Mutations in a minibinder against thymidylate kinase

The target is thymidylate kinase from Alicyclobacillaceae.

Target sequence: MSGRGWFITFEGIDGAGKSTQVDRMCERLRESSVRVTRTREPGGTPIGDRIRGLLLDPASSMHLVTEAYLYAASRAEHVRSVIRPGLADGALVISDRFVEASMAYQAEGELTVGRIAKLNEIALDGLEPDLTILIDLPVVRARERLMRTGNAADRLERRDDLYFERVRGRLLQIAAAHPNRVFVFDGEMDPAELHEAIWRQVKTRVGIIREER

Starting binder: SAAEDEAEAEELFRQMKELLEAGEELDSGDPASDLDREAQVLRFQIGQLGVRFNAAVNKRQAGDTSSAVRAEIQYLHDEIMALIARYREVMAAR

All structures and mutation effects here are computed predictions, not measurements.

1. Glu24Arg + Phe44Leu + Asn58Leu is a predicted loss against the starting binder, which remains the running best. Originally, binder Glu24 lies against target Thr112 and Val113 and hydrogen-bonds to Thr112 and the Gly114 backbone. Binder Phe44 rests on target Gly169 and Leu172, while binder Asn58 grazes target Phe183. Arginine may be unable to replace glutamate as a hydrogen-bond acceptor, but the variant cannot be placed reliably and no mutation is isolated.

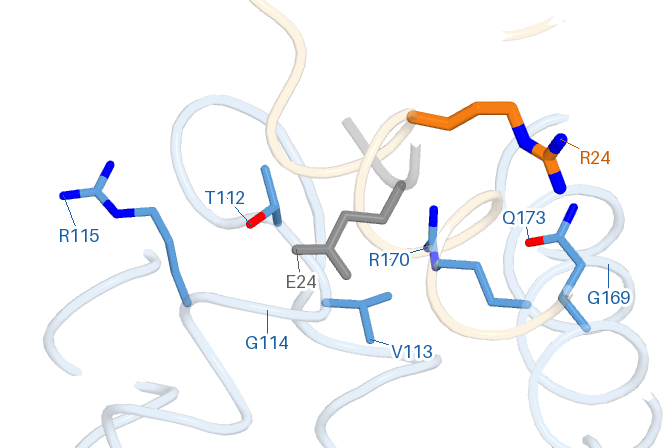
Glu24Arg overlaid on the earlier pose, with the old side chain gray, the new one orange and target residues, including Thr112, Val113 and Gly114, blue. Throughout, dashed lines are the polar contacts of just the one model drawn; a bond that most other predictions lack is treated as absent in the text.

2. Val51Leu is predicted to bind worse and is dropped. Val51, on the binder's second helix, sits against target Val184. With leucine the docking is uncertain, so there are no new contacts to compare. Both side chains are hydrophobic, which suggests a problem of size or shape.

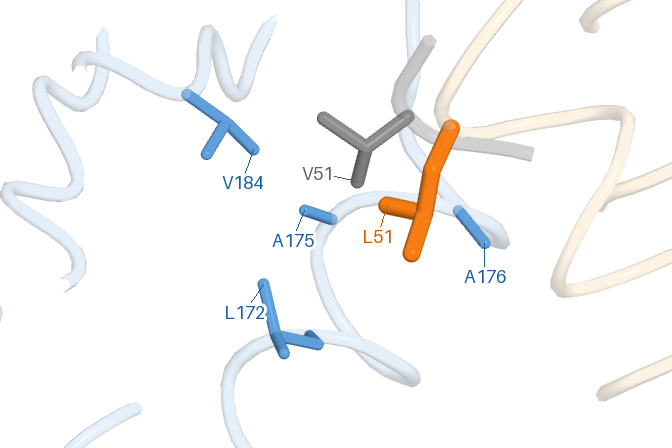
Val51Leu beside target Leu172, Ala175, Ala176 and Val184.

3. With Gln40Ile + Phe44Val + Asn58Arg, computed binding goes down, and the starting binder stays. Binder Gln40 and Asn58 only brush target Arg166 and Phe183, respectively, so Phe44 has the most packing to lose. Valine may be too short to replace it, but with no dependable pose, any of these second-helix mutations could be responsible.

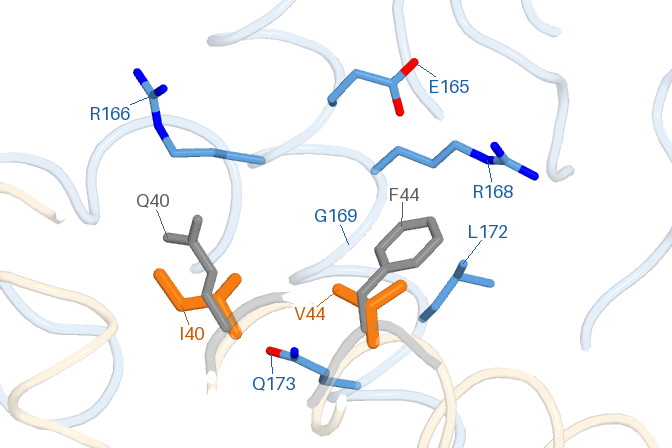
Phe44Val and Gln40Ile overlaid on the earlier pose, near target Arg166, Gly169 and Leu172.

4. Ser28Asn gives a large predicted gain and becomes the running best. In the binder's loop, serine lies against target Glu108 and hydrogen-bonds to the Leu111 backbone. Asparagine keeps both contacts and also bonds to the target's Gly109 backbone, plausibly because its longer amide can bridge more of that loop. Elsewhere, the binder's Gly29 backbone gains a hydrogen bond to target Glu108, and binder Phe44 settles against target Arg166 and Gln173.

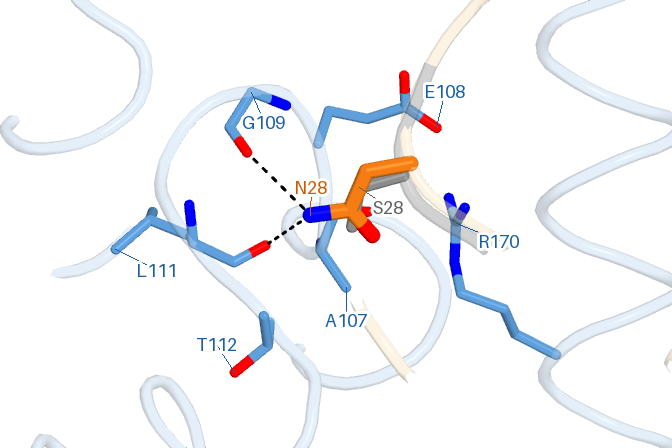
Ser28Asn with target Glu108, Gly109 and Leu111.

5. Gly29His + Asp30Ala + Phe44Gln is much less likely to bind, by the model, and is set aside. Binder His29 leans on target Gly109 but lacks glycine's backbone bond to target Glu108. Binder Ala30 cannot keep aspartate's salt bridge to target Arg166, and Gln44 only skims the helix that phenylalanine covered. Binder Asn54 also loses its bond to the target's Pro179 backbone. Together these losses seem to outweigh added contact between binder Asn28 and target Gly109.

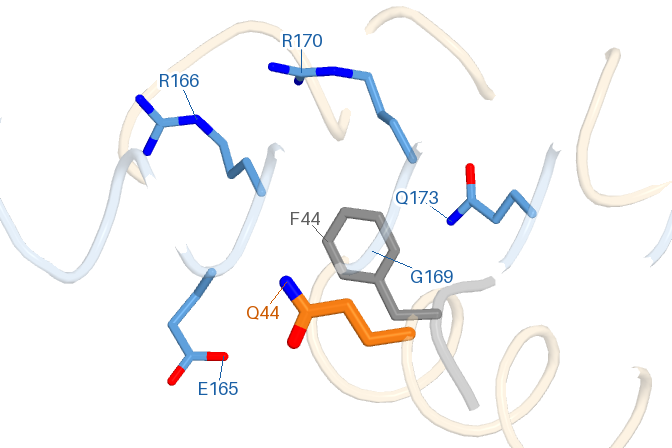
Phe44Gln with target Glu165, Arg166, Gly169 and Gln173.

6. Phe44Tyr is predicted to be harmful, so phenylalanine stays. Tyrosine hydrogen-bonds to target Glu165 and Arg168 and still covers Gly169, but gives up packing against Arg166 and Gln173. Its hydroxyl may draw the ring out of a better position, for bonds that must compete with water.

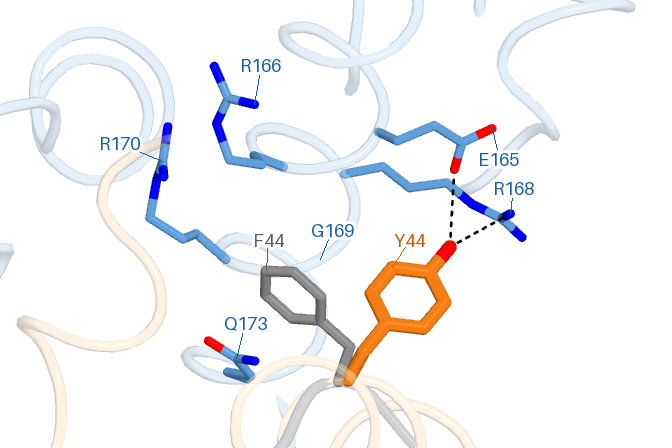
Phe44Tyr with target Glu165, Arg168 and Gly169.

7. Phe44Pro brings a large predicted loss and is discarded. The ring's packing on target Arg166, Gly169 and Gln173 shrinks to a faint touch on Gln173. Backbone hydrogen bonds from binder Gly29 to target Glu108 and from binder Arg43 to target Gln173 also disappear. Proline lacks a backbone NH and may distort the binder's second helix.

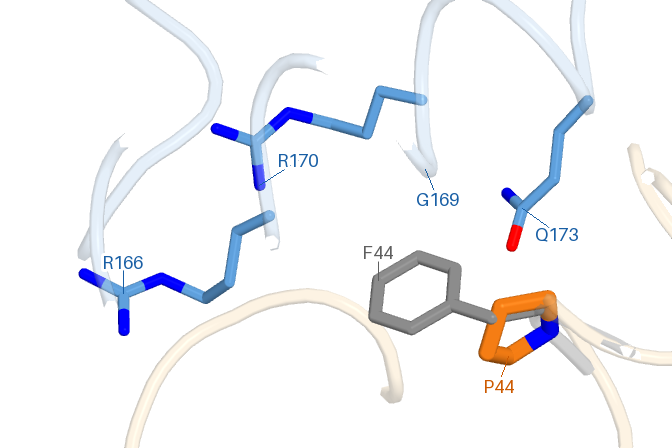
Phe44Pro facing target Arg166, Gly169 and Gln173.

8. Phe44Ser is predicted to bind far worse, leaving the Ser28Asn variant as the running best. Serine scarcely reaches target Gln173, and binder Asp27 loses its hydrogen bond to that residue. The likely cost is removing the ring's packing without supplying a firm interaction in its place.

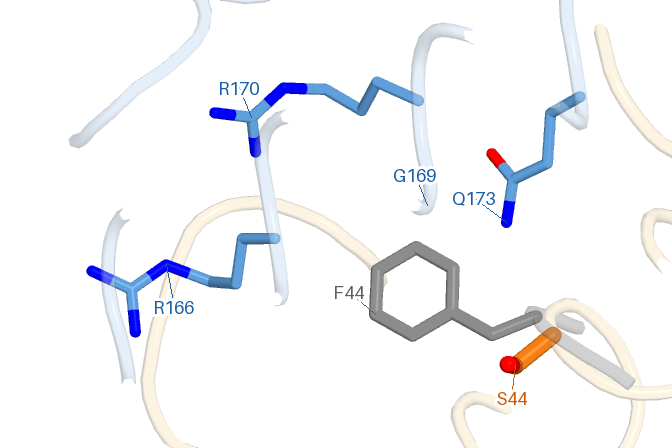
Phe44Ser near target Arg166, Gly169 and Gln173.

9. Computed binding goes up with Glu24Tyr + Asn28Ser + Ala55Asn, the new running best. Binder Tyr24 trades glutamate's packing on target Thr112 for Met103, stays against Val113, and pairs backbone to backbone with Val113 and Gly114. An aromatic ring plausibly suits these hydrophobic side chains. Binder Ser28 bonds to the target's Gly109 backbone and rests on Thr112, leaving Glu108 and Leu111, while binder Asn55 just reaches target Val184, where alanine had no stable contact. Binder Lys17 and Glu21 gain bonds to target His178, although binder Asp27 and Gly29 lose hydrogen bonds. Since the variant reverses Ser28Asn, either the other mutations compensate or the preference at 28 depends on its neighbors.

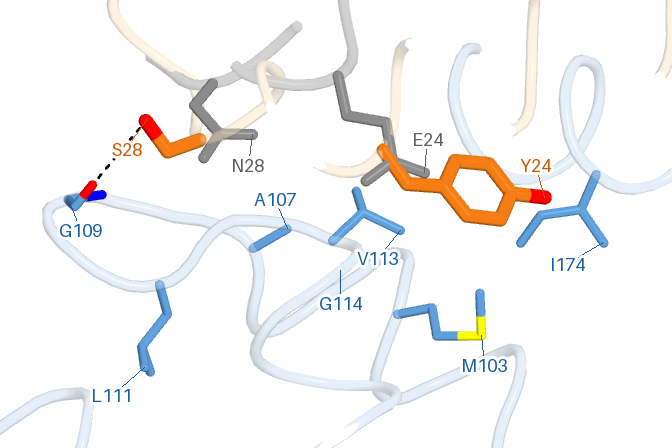
Asn28Ser and Glu24Tyr with target Met103, Gly109, Val113 and Gly114.

10. Phe13Ile is predicted to be harmless but offers no clear gain, and is not kept. On the binder's first helix, either side chain rests against target Pro179, so that contact apparently needs no aromatic ring. Binder Val51 adds packing on target Ala175 and Ala176, and binder Asn54 moves its hydrogen bond from the target's Pro179 backbone to that of Ala176, with little net effect.

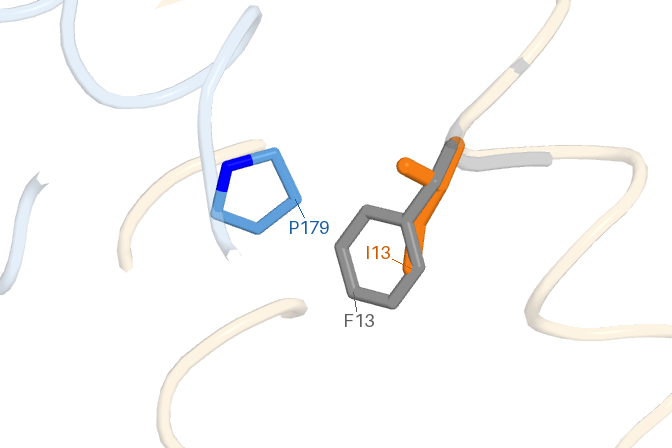
Phe13Ile beside target Pro179.

11. Lys17Tyr + Tyr24Gln + Leu26Asn sends computed binding sharply down and is not carried forward. In the running best, binder Lys17 contacts target Ala177 and His178, binder Tyr24 covers target Met103 and Val113, and binder Leu26 grazes target Thr112. The variant has no trustworthy pose. Losing the aromatic packing is a reasonable explanation, though either of the other first-helix mutations could contribute.

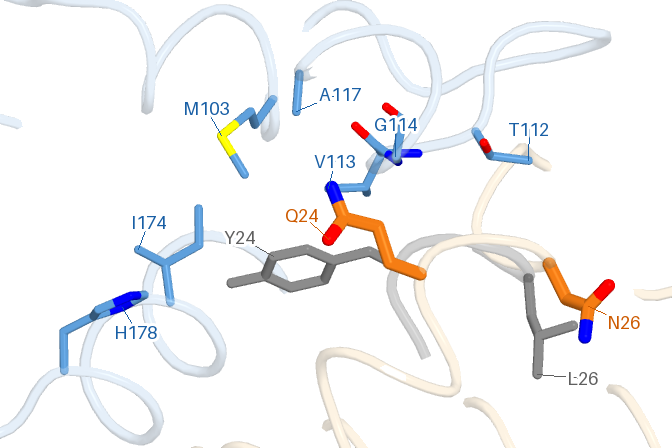
Tyr24Gln and Leu26Asn overlaid on the earlier pose, near target Met103, Thr112 and Val113.

12. Phe44Tyr, now in the binder carrying Tyr24, leaves predicted binding about level, and the running best stands. Tyrosine here keeps phenylalanine's packing against target Arg166, Gly169 and Gln173. It loses part of that packing in variant 6, which may explain why the same mutation fares differently in the two backgrounds.

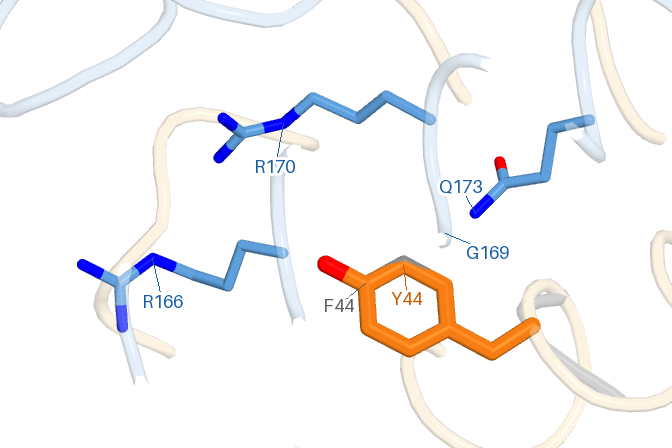
Phe44Tyr with target Arg166, Gly169 and Gln173.

13. Phe13Gln + Phe44Asp + Gln48Glu is predicted to bind better and becomes the running best. Binder Gln13 still lies on target Pro179, and binder Asp44 replaces ring packing with a hydrogen bond to target Gln173. Binder Glu48, like glutamine, only brushes target Arg168 and Leu172. The added negative charges may suit this arginine-rich target helix, an advantage that serine and glutamine at 44 lack, but no mutation can be credited alone. Binder Val51 and Asn54 also engage target Ala176, as they do without benefit in variant 10.

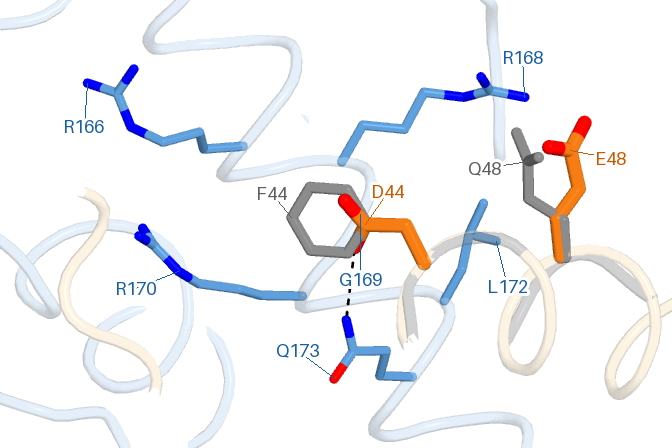
Phe44Asp and Gln48Glu with target Arg166, Arg168, Leu172 and Gln173.

14. Leu20His + Glu21Asp + Asp27Pro is a predicted loss and is dropped. Binder His20 keeps target Ala177 but exchanges leucine's contacts with Gln173 and Ala176 for Ile174. The shorter binder Asp21 no longer bonds to target His178. Binder Pro27, with neither a charge nor a backbone NH, forfeits the salt bridge to target Arg170 and the backbone pairing with Val113. The disruption appears to spread, as binder Tyr24 leaves target Met103 and binder Ser28 loses its bonds to target Gly109, though both find other contacts.

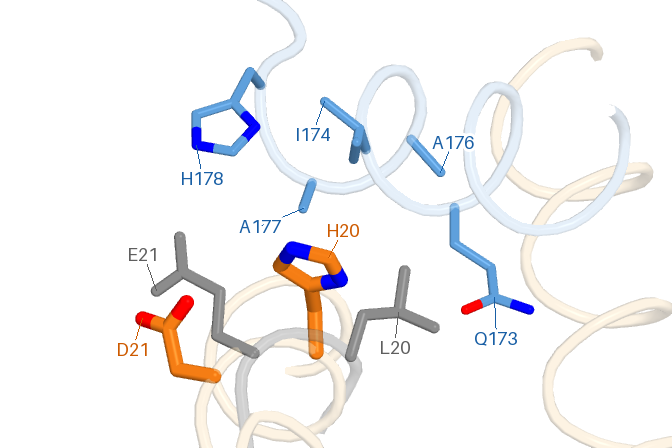
Leu20His and Glu21Asp with target Ile174, Ala177 and His178.

15. Glu25Leu + Ser28Asp + Val51Ala is less likely to bind, by the model, so the running best is unchanged. Binder position 25 is peripheral with either residue. Binder Asp28 loses serine's bonds to target Gly109 and its packing on Thr112. Binder Ala51 hardly reaches target Leu172, Ala175, Ala176 and Val184, the hydrophobic patch that valine covers. Binder Tyr24 and Asp27 also lose backbone pairing with target Val113. The loosened loop, the underfilled patch or both could explain the result.

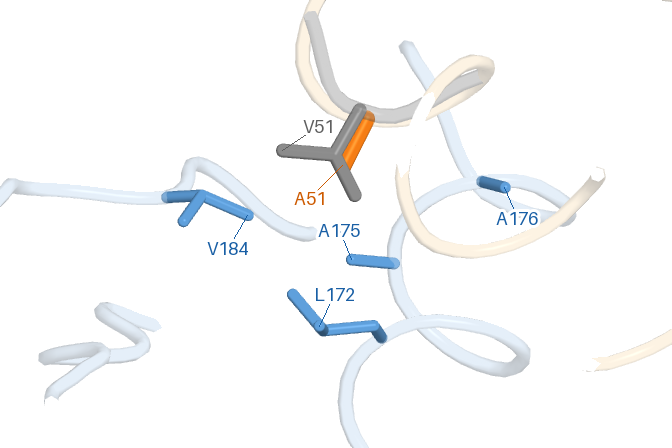
Val51Ala with target Leu172, Ala175, Ala176 and Val184.

The best design overall is variant 13, which has a confidently modelled interface and is predicted to bind far better than the start. It carries Phe13Gln + Glu24Tyr + Phe44Asp + Gln48Glu + Ala55Asn.

Final binder: SAAEDEAEAEELQRQMKELLEAGYELDSGDPASDLDREAQVLRDQIGELGVRFNNAVNKRQAGDTSSAVRAEIQYLHDEIMALIARYREVMAAR

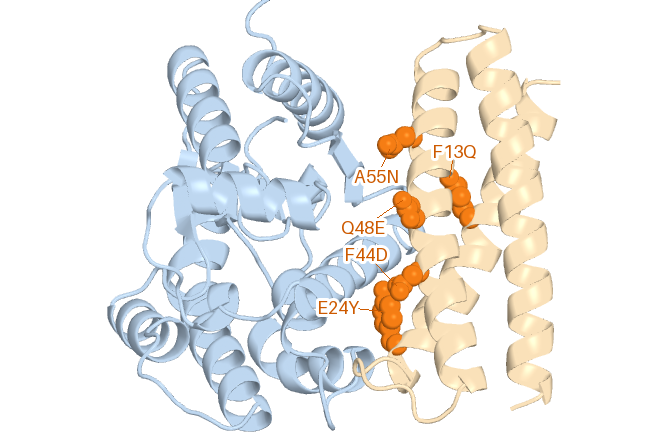
The final complex, with the target pale blue, the binder pale orange and side chains that differ from the start as orange spheres.

Along the target's Gly109 to Gly114 stretch, the predictions favor backbone hydrogen bonds supported by packing. The binder supplies these through an aromatic Tyr24 against target Met103 and Val113, an acidic Asp27 paired with target Arg170, and a small, neutral polar residue at 28, serine or asparagine depending on context.

Around the target's Arg166 to Val184 stretch, they favor valine at binder position 51, where leucine fares worse alone and alanine does so in combination. Binder Lys17 and Leu20 provide packing on target Ala177, Glu21 reaches target His178, and binder Asn54 and Asn55 bond to the target backbone. Binder position 44 works as a well-seated aromatic ring or, alongside Gln13 and Glu48, as a hydrogen-bonding aspartate, while position 13 tolerates varied side chains. The predictions argue against proline or serine at 44 and, less certainly because the mutations come in groups, against glutamine or arginine at 24, proline at 27 and aspartate at 28.